# Minibinder substitutions against an Actinosynnema DUF732 protein

The target was a DUF732 domain-containing protein from Actinosynnema, possibly represented here by a single domain. Its site was mostly helical, with neighboring loops, and mixed hydrophobic side chains with charges of both signs.

Target sequence: MALVGGCAQEAPPSPSPRAVGVVASTTTTPRPSGLPPAPDDATTRAYITALDVIDPRITGGKTDKAVLKGRELCVDVPVMGNDQVRLTALVRERFSPPNDPEALDSRTAASVLSVVREHLCPDY

Starting 85-residue binder: QGFFAGLSEEVKYVIRRLYFDYRNYGYYRSRRSRRRAVRFYARYFRLSRREQRLLLTVARRISEFDAPSSDDFLDEFDRRYGHLF

In silico complex, binder last:
């Protein structure tokens, strides 16, 4: 349908998590949120290795910055309510080289997001 | 070293995110939209009133900047207005 692109331009934040159909809301433990803590060394190494497998330019050899960028992305996931267009744009801005802000294509950005979620915030 | 260097990681995240949304999607042009965004992050991160006032000041003046990135914006804002806090 020709209207699909026009309807996706802006959506308000979800009004309530309960609108997603969570029936067990009476006993449900809240999902983790906020800025996750800096991971331990083993998790950091696995995270950086996974990013470097995708493309070494993503970390640029700057472990602390790559970890901070990933921890911030963990916040963006629940805040954006799974707006994949904005999430992809954020990943590309955060993880592309400064001189080439579109170096990562959308597929690569999705891979980076998966690495971040798996290693830094799997329960988000 | 400027005032913003001592801000929490959460507040710095909000500053960067406000600029990203402003630059890419034109958000925060009205007082209501700015207040709504700051209230959202204040609840999400349990921010103090001082932190909320800082974020409102950032959002109100965000259109004065044309930084190439959110990190540059944070540094430029601190340089220009950090002394006000």
């Amino acid at each position: 349908m020709a209207l699909v692109g026009g309807c996706a331009q802006e959506a308000p934040p979800s009004p309530s998590p309960r609108a997603v159909g969570v029936v067990a809301s009476t006993t449900t433990t809240p999902r983790p949120s906020g800025l996750p803590p800096a991971p331990d060394d083993a998790t950091t190494r696995a995270y950086i290795t996974a990013l470097d497998v995708i493309d070494p330019r993503i970390t640029g050899g700057k472990t602390d910055k790559a970890v901070l960028k990933g921890r911030e992305l963990c916040v963006d996931v629940p805040v954006m309510g799974n707006d994949q267009v904005r999430l992809t744009a954020l990943v590309r801005e955060r993880f592309s080289p400064p001189n080439d802000p579109e170096a990562l294509d959308s597929r690569t950005a999705a891979s980076v997001l998966s690495v971040v979620r798996e290693h830094l915030c799997p329960d988000y | 070293q400027g005032f913003f260097a001592g801000l929490s990681e959460e507040v710095k995240y909000v500053i960067r995110r406000l600029y990203f949304d402003y630059r890419n999607y034109g958000y925060y042009r009205s007082r209501r939209s700015r207040r709504r965004a700051v209230r959202f992050y204040a609840r999400y991160f349990r921010l103090s009133r001082r932190e909320q006032r800082l974020l409102l000041t950032v959002a109100r003046r965000i259109s004065e900047f044309d930084a190439p990135s959110s990190d540059d914006f944070l540094d430029e804002f601190d340089r220009r207005y950090g002394h006000l806090f």

All structures and binding effects described here were computed, and none was measured. Each trial made a substitution in the working design, the best binder so far, and was judged against it.

## Y13R

Binder Tyr13, in helix 1, lay against target Glu72, Val75 and Asp76 and hydrogen-bonded to that aspartate. With arginine there, computed binding fell sharply. No reliable pose emerged, suggesting that a charge complementary to the nearby acids could not replace the ring's fit.

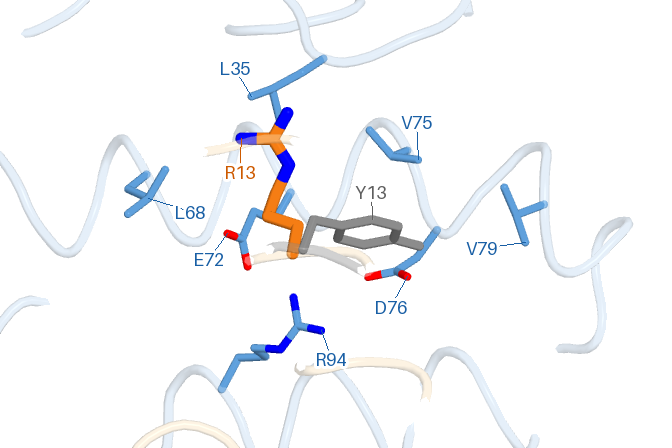
Y13R overlaid on the earlier pose near target Glu72, Val75 and Asp76, with the old side chain gray, the new one orange and target residues blue. In every panel, a dashed line is a polar contact in that particular model; a bond that most other predictions lack is treated as absent in the text.

## E10V

Valine replaced binder Glu10, a helix 1 residue touching target Leu35. Predicted binding was weaker. The binder shifted and the valine met target Gly34 instead, so a short, branched side chain may have suited this loop less well.

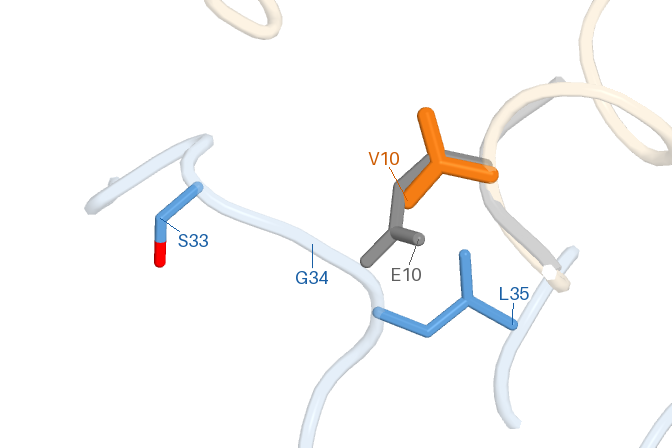
E10V near target Gly34 and Leu35, with the old binder overlaid on the new pose.

## R17M

Binder Arg17, in helix 1, formed a salt bridge with target Asp76 and touched target Met80. The calculation strongly disfavored methionine. The binder could not be placed with confidence, plausibly because a neutral side chain could not pair with the aspartate.

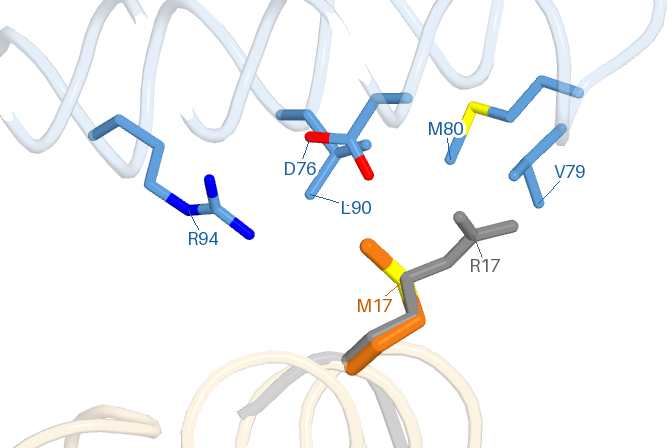
R17M overlaid on the earlier pose near target Asp76 and Met80.

## Y44R

In helix 2, binder Tyr44 rested on target Val75 and Val79. Changing it to arginine lowered computed binding. In a shifted pose, the arginine kept only target Val79, while binder Phe45 took up target Val75, perhaps an incomplete replacement for the lost packing.

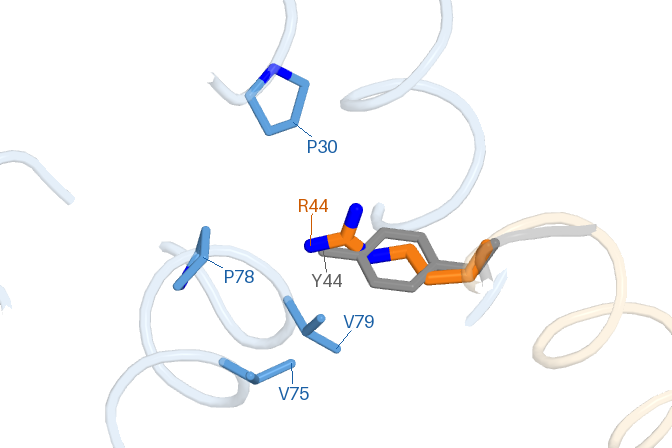
Y44R near target Val75 and Val79, with the old binder overlaid on the new pose.

## E10W

Binder Glu10, still beside target Leu35, became tryptophan. By the model, this variant was much less likely to bind. It had no dependable pose; together with the valine result, this hinted that the position suited a flexible, polar residue.

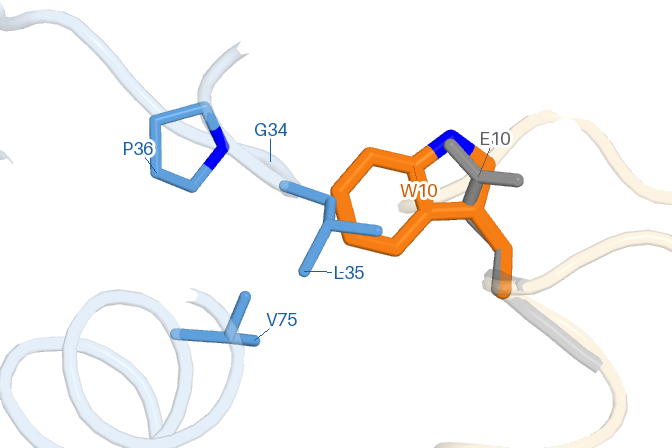
E10W overlaid on the earlier pose near target Gly34 and Leu35.

## S69N

Ser69, in a binder loop, only grazed target Glu93. Asparagine strengthened predicted binding, and S69N entered the working design. The new side chain was just as marginal at the interface, so the contacts did not explain the gain.

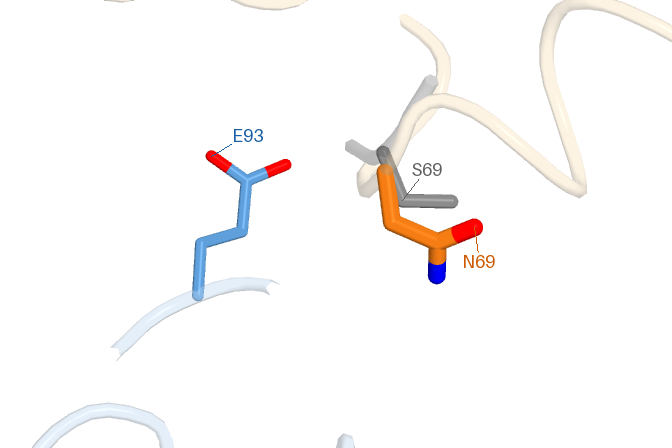
S69N beside target Glu93.

## R46G

Binder Arg46, a loop residue without lasting target contact, became glycine. Computed binding went up, and the substitution was kept. Glycine made no steady contact either, but target Arg94 now formed a salt bridge with binder Asp71 and lay near the like charge of binder Arg16. A more flexible loop may have allowed this adjustment.

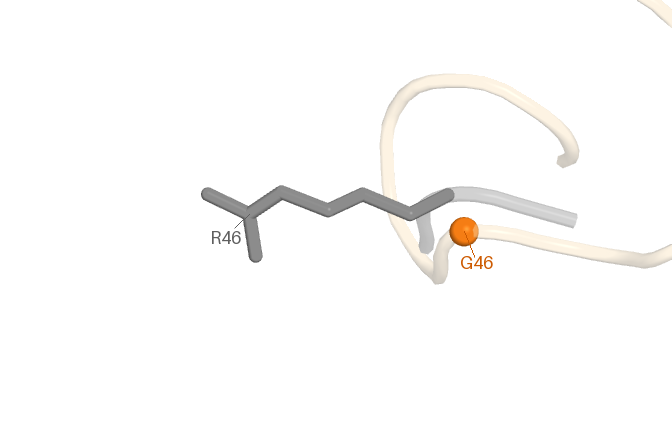
R46G, with no target residue near enough to draw.

## R16Y

Besides lying near target Arg94, binder Arg16 in helix 1 formed a salt bridge with target Glu72. Predicted binding was far weaker with tyrosine. The pose moved and the ring leaned on target Arg94; losing the bridge probably outweighed any relief from repulsion.

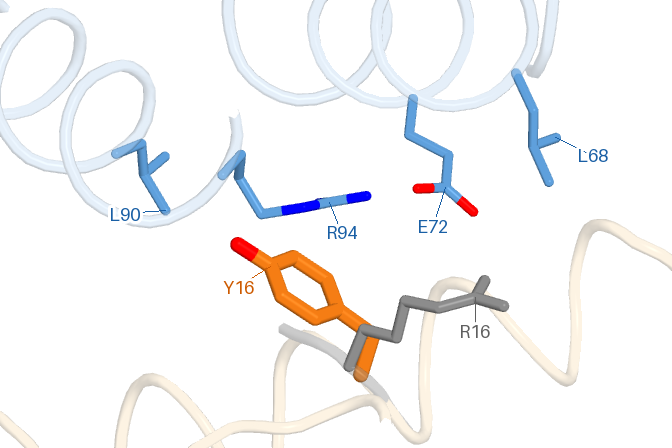
R16Y near target Glu72 and Arg94.

## E9D

Binder Glu9, in helix 1, touched target Leu35 and paired with target Arg71. The shorter aspartate was disfavored by the calculation. Both contacts survived, but binder Asp71 lost its bridge to target Arg94, so the reduced reach may have had a cost elsewhere.

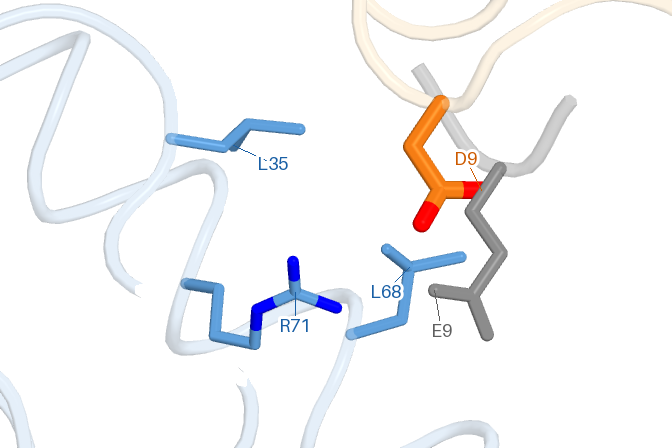
E9D near target Leu35 and Arg71.

## N69D

Aspartate replaced binder Asn69, which brushed target Glu93. Computed binding dropped steeply. The binder moved, the aspartate had no stable target contact, and the bridge from binder Asp71 to target Arg94 disappeared. Repulsion from target Glu93 was a likely cause.

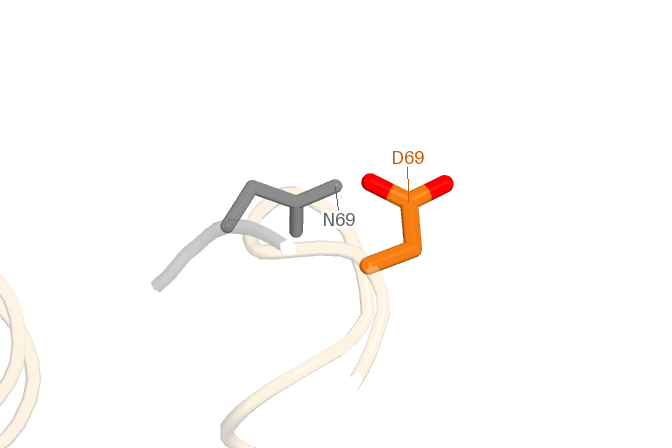
N69D, with the old binder overlaid on the new pose and no target residue close enough to show.

## Y13W

Binder Tyr13, hydrogen-bonded to target Asp76 and nestled against target Glu72 and Val75, became tryptophan. The calculation heavily disfavored it. The larger ring reached target Val79 and hydrogen-bonded to the backbone of target Glu72 instead. Its bulk probably drove the accompanying shift, in which binder Glu9 lost its bridge to target Arg71.

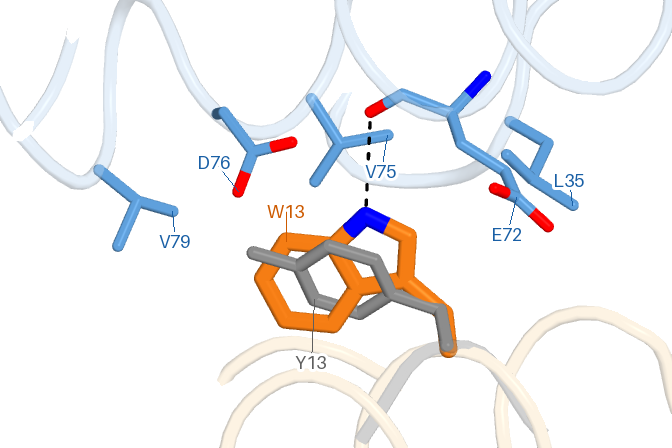
Y13W near target Glu72, Asp76 and Val79, with the old binder overlaid on the new pose.

## R17L

Binder Arg17 bridged to target Asp76, touched target Met80 and sat near target Arg86. Leucine made the design far less likely to bind, by the model. As with methionine, no convincing pose was found, again suggesting that hydrophobic contact could not replace the charge.

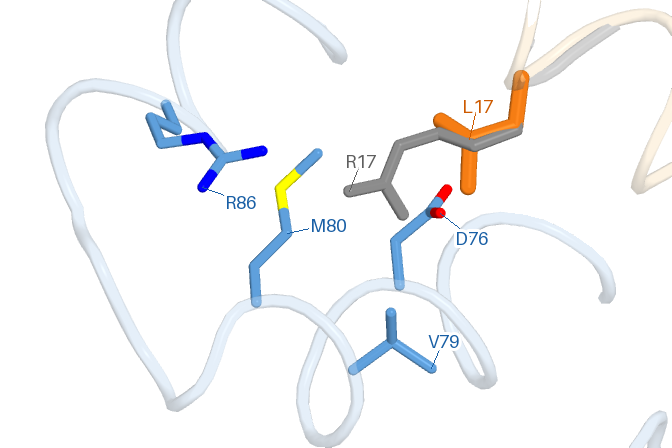
R17L overlaid on the earlier pose near target Asp76, Met80 and Arg86.

## Y44E

Binder Tyr44 now touched target Gly34, Val75 and Val79 and hydrogen-bonded to the glycine's backbone. Glutamate greatly weakened predicted binding. The binder's placement became uncertain, perhaps because a short acidic side chain covered the valines poorly.

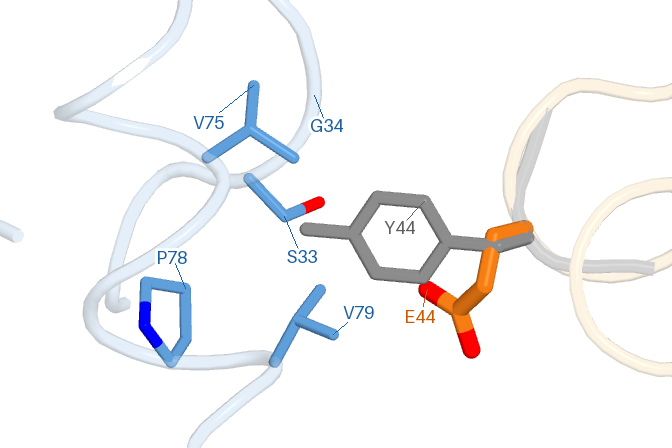
Y44E overlaid on the earlier pose near target Gly34, Val75 and Val79.

## Y44R alongside S69N and R46G

Arginine again replaced binder Tyr44, which lay against target Gly34, Val75 and Val79. Computed binding rose, and Y44R joined the working design. In a shifted pose, arginine touched both valines, presumably through its aliphatic stem. Binder Glu10 gained a hydrogen bond to the backbone of target Leu35, and binder Arg17 gained a bridge to target Glu72 while leaving target Met80. The loop substitutions apparently changed how arginine fitted, although their separate roles were not tested.

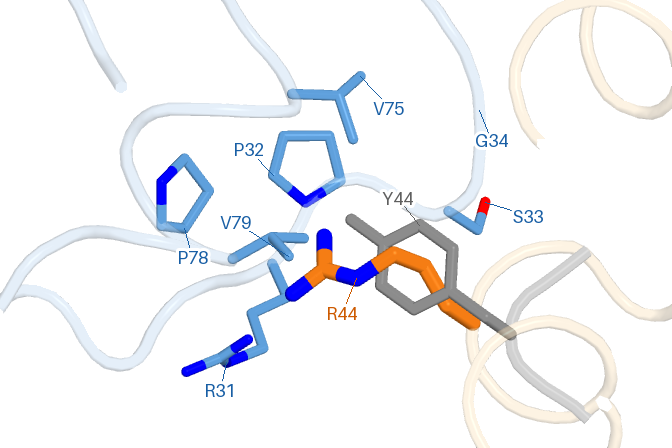
Y44R near target Gly34, Val75 and Val79.

## F20E

Binder Phe20, in helix 1, sat among target Met80, Ala89, Leu90 and Glu93. With glutamate, predicted binding was much weaker. No trustworthy pose remained, probably because the substitution removed hydrophobic packing and put an acid beside target Glu93.

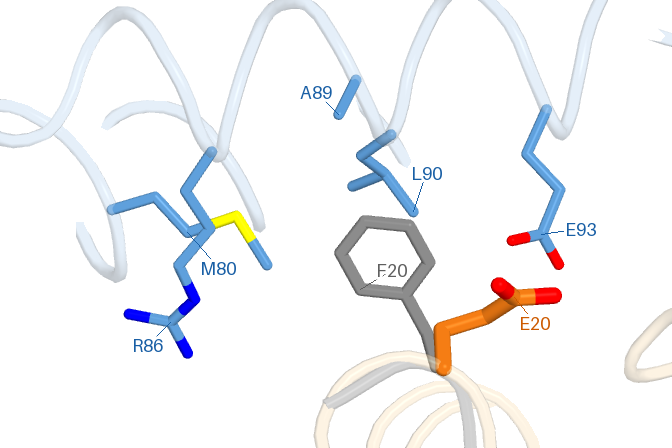
F20E overlaid on the earlier pose near target Met80, Ala89, Leu90 and Glu93.

## S70V

The backbone of binder Ser70, in helix 4, hydrogen-bonded to target Glu93. Valine sent computed binding down sharply. It scarcely reached that glutamate, and binder Glu10 and Arg17 lost their recently gained interactions. The branched side chain may have disturbed the local backbone.

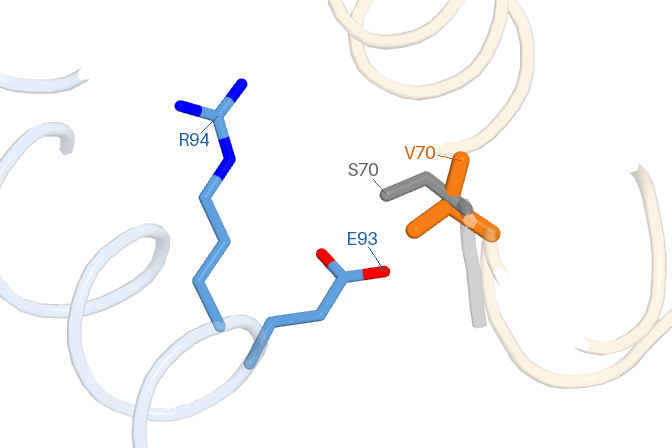
S70V near target Glu93 and Arg94.

## N69L

Leucine replaced binder Asn69, still in faint contact with target Glu93. The variant was strongly disfavored by the calculation. Leucine lay against target Glu93 and Arg94, and its backbone hydrogen-bonded to the glutamate, while binder Ser70 lost its own bond there. That exchange may have been costly, but with other contacts also gained, the reason remained unclear.

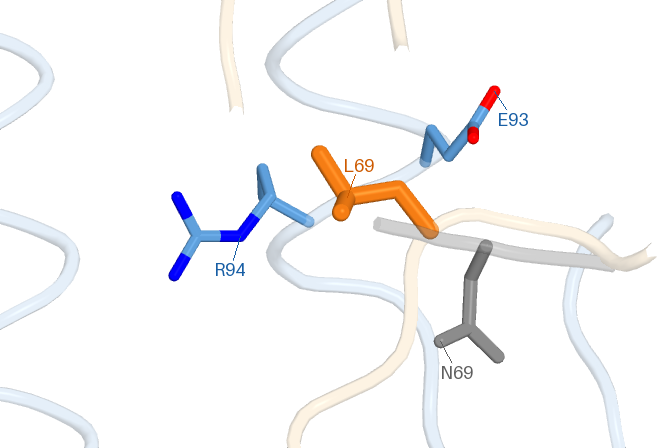
N69L near target Glu93 and Arg94.

## The design with Y44R, R46G and S69N

The best design overall carried Y44R, R46G and S69N. Its predicted binding was far stronger than that of the starting binder, and its interface was modelled with confidence.

Final sequence: QGFFAGLSEEVKYVIRRLYFDYRNYGYYRSRRSRRRAVRFYARRFGLSRREQRLLLTVARRISEFDAPNSDDFLDEFDRRYGHLF

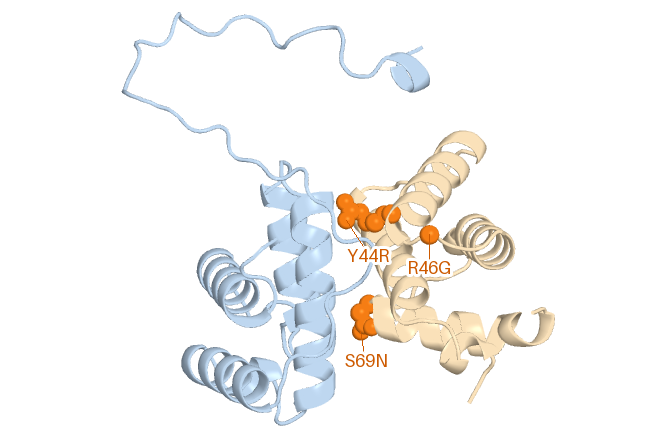
The final complex, with the target pale blue, the binder pale orange and the side chains changed from the start as orange spheres.

## What the predictions favored

The predictions favored an interface built on binder helix 1: tyrosine at 13 against target Val75 and Asp76, arginines at 16 and 17 facing target Glu72 and Asp76, and phenylalanine at 20 by target Met80 and Leu90. Glutamates were preferred at binder positions 9 and 10, facing target Arg71 and Leu35 respectively.

Binder position 44 did best with a side chain covering target Val75 and Val79; arginine surpassed tyrosine only with binder Gly46 and Asn69 present. Near target Glu93, neutral polar residues were favored at binder positions 69 and 70.

The changes to avoid in the binder, by the model, were removing the positive charge at 16 or 17, placing acids at 20, 44 or 69, placing hydrophobic residues at 10, 69 or 70, shortening Glu9, and exchanging Tyr13 for arginine or tryptophan. Added contacts alone did not ensure stronger predicted binding.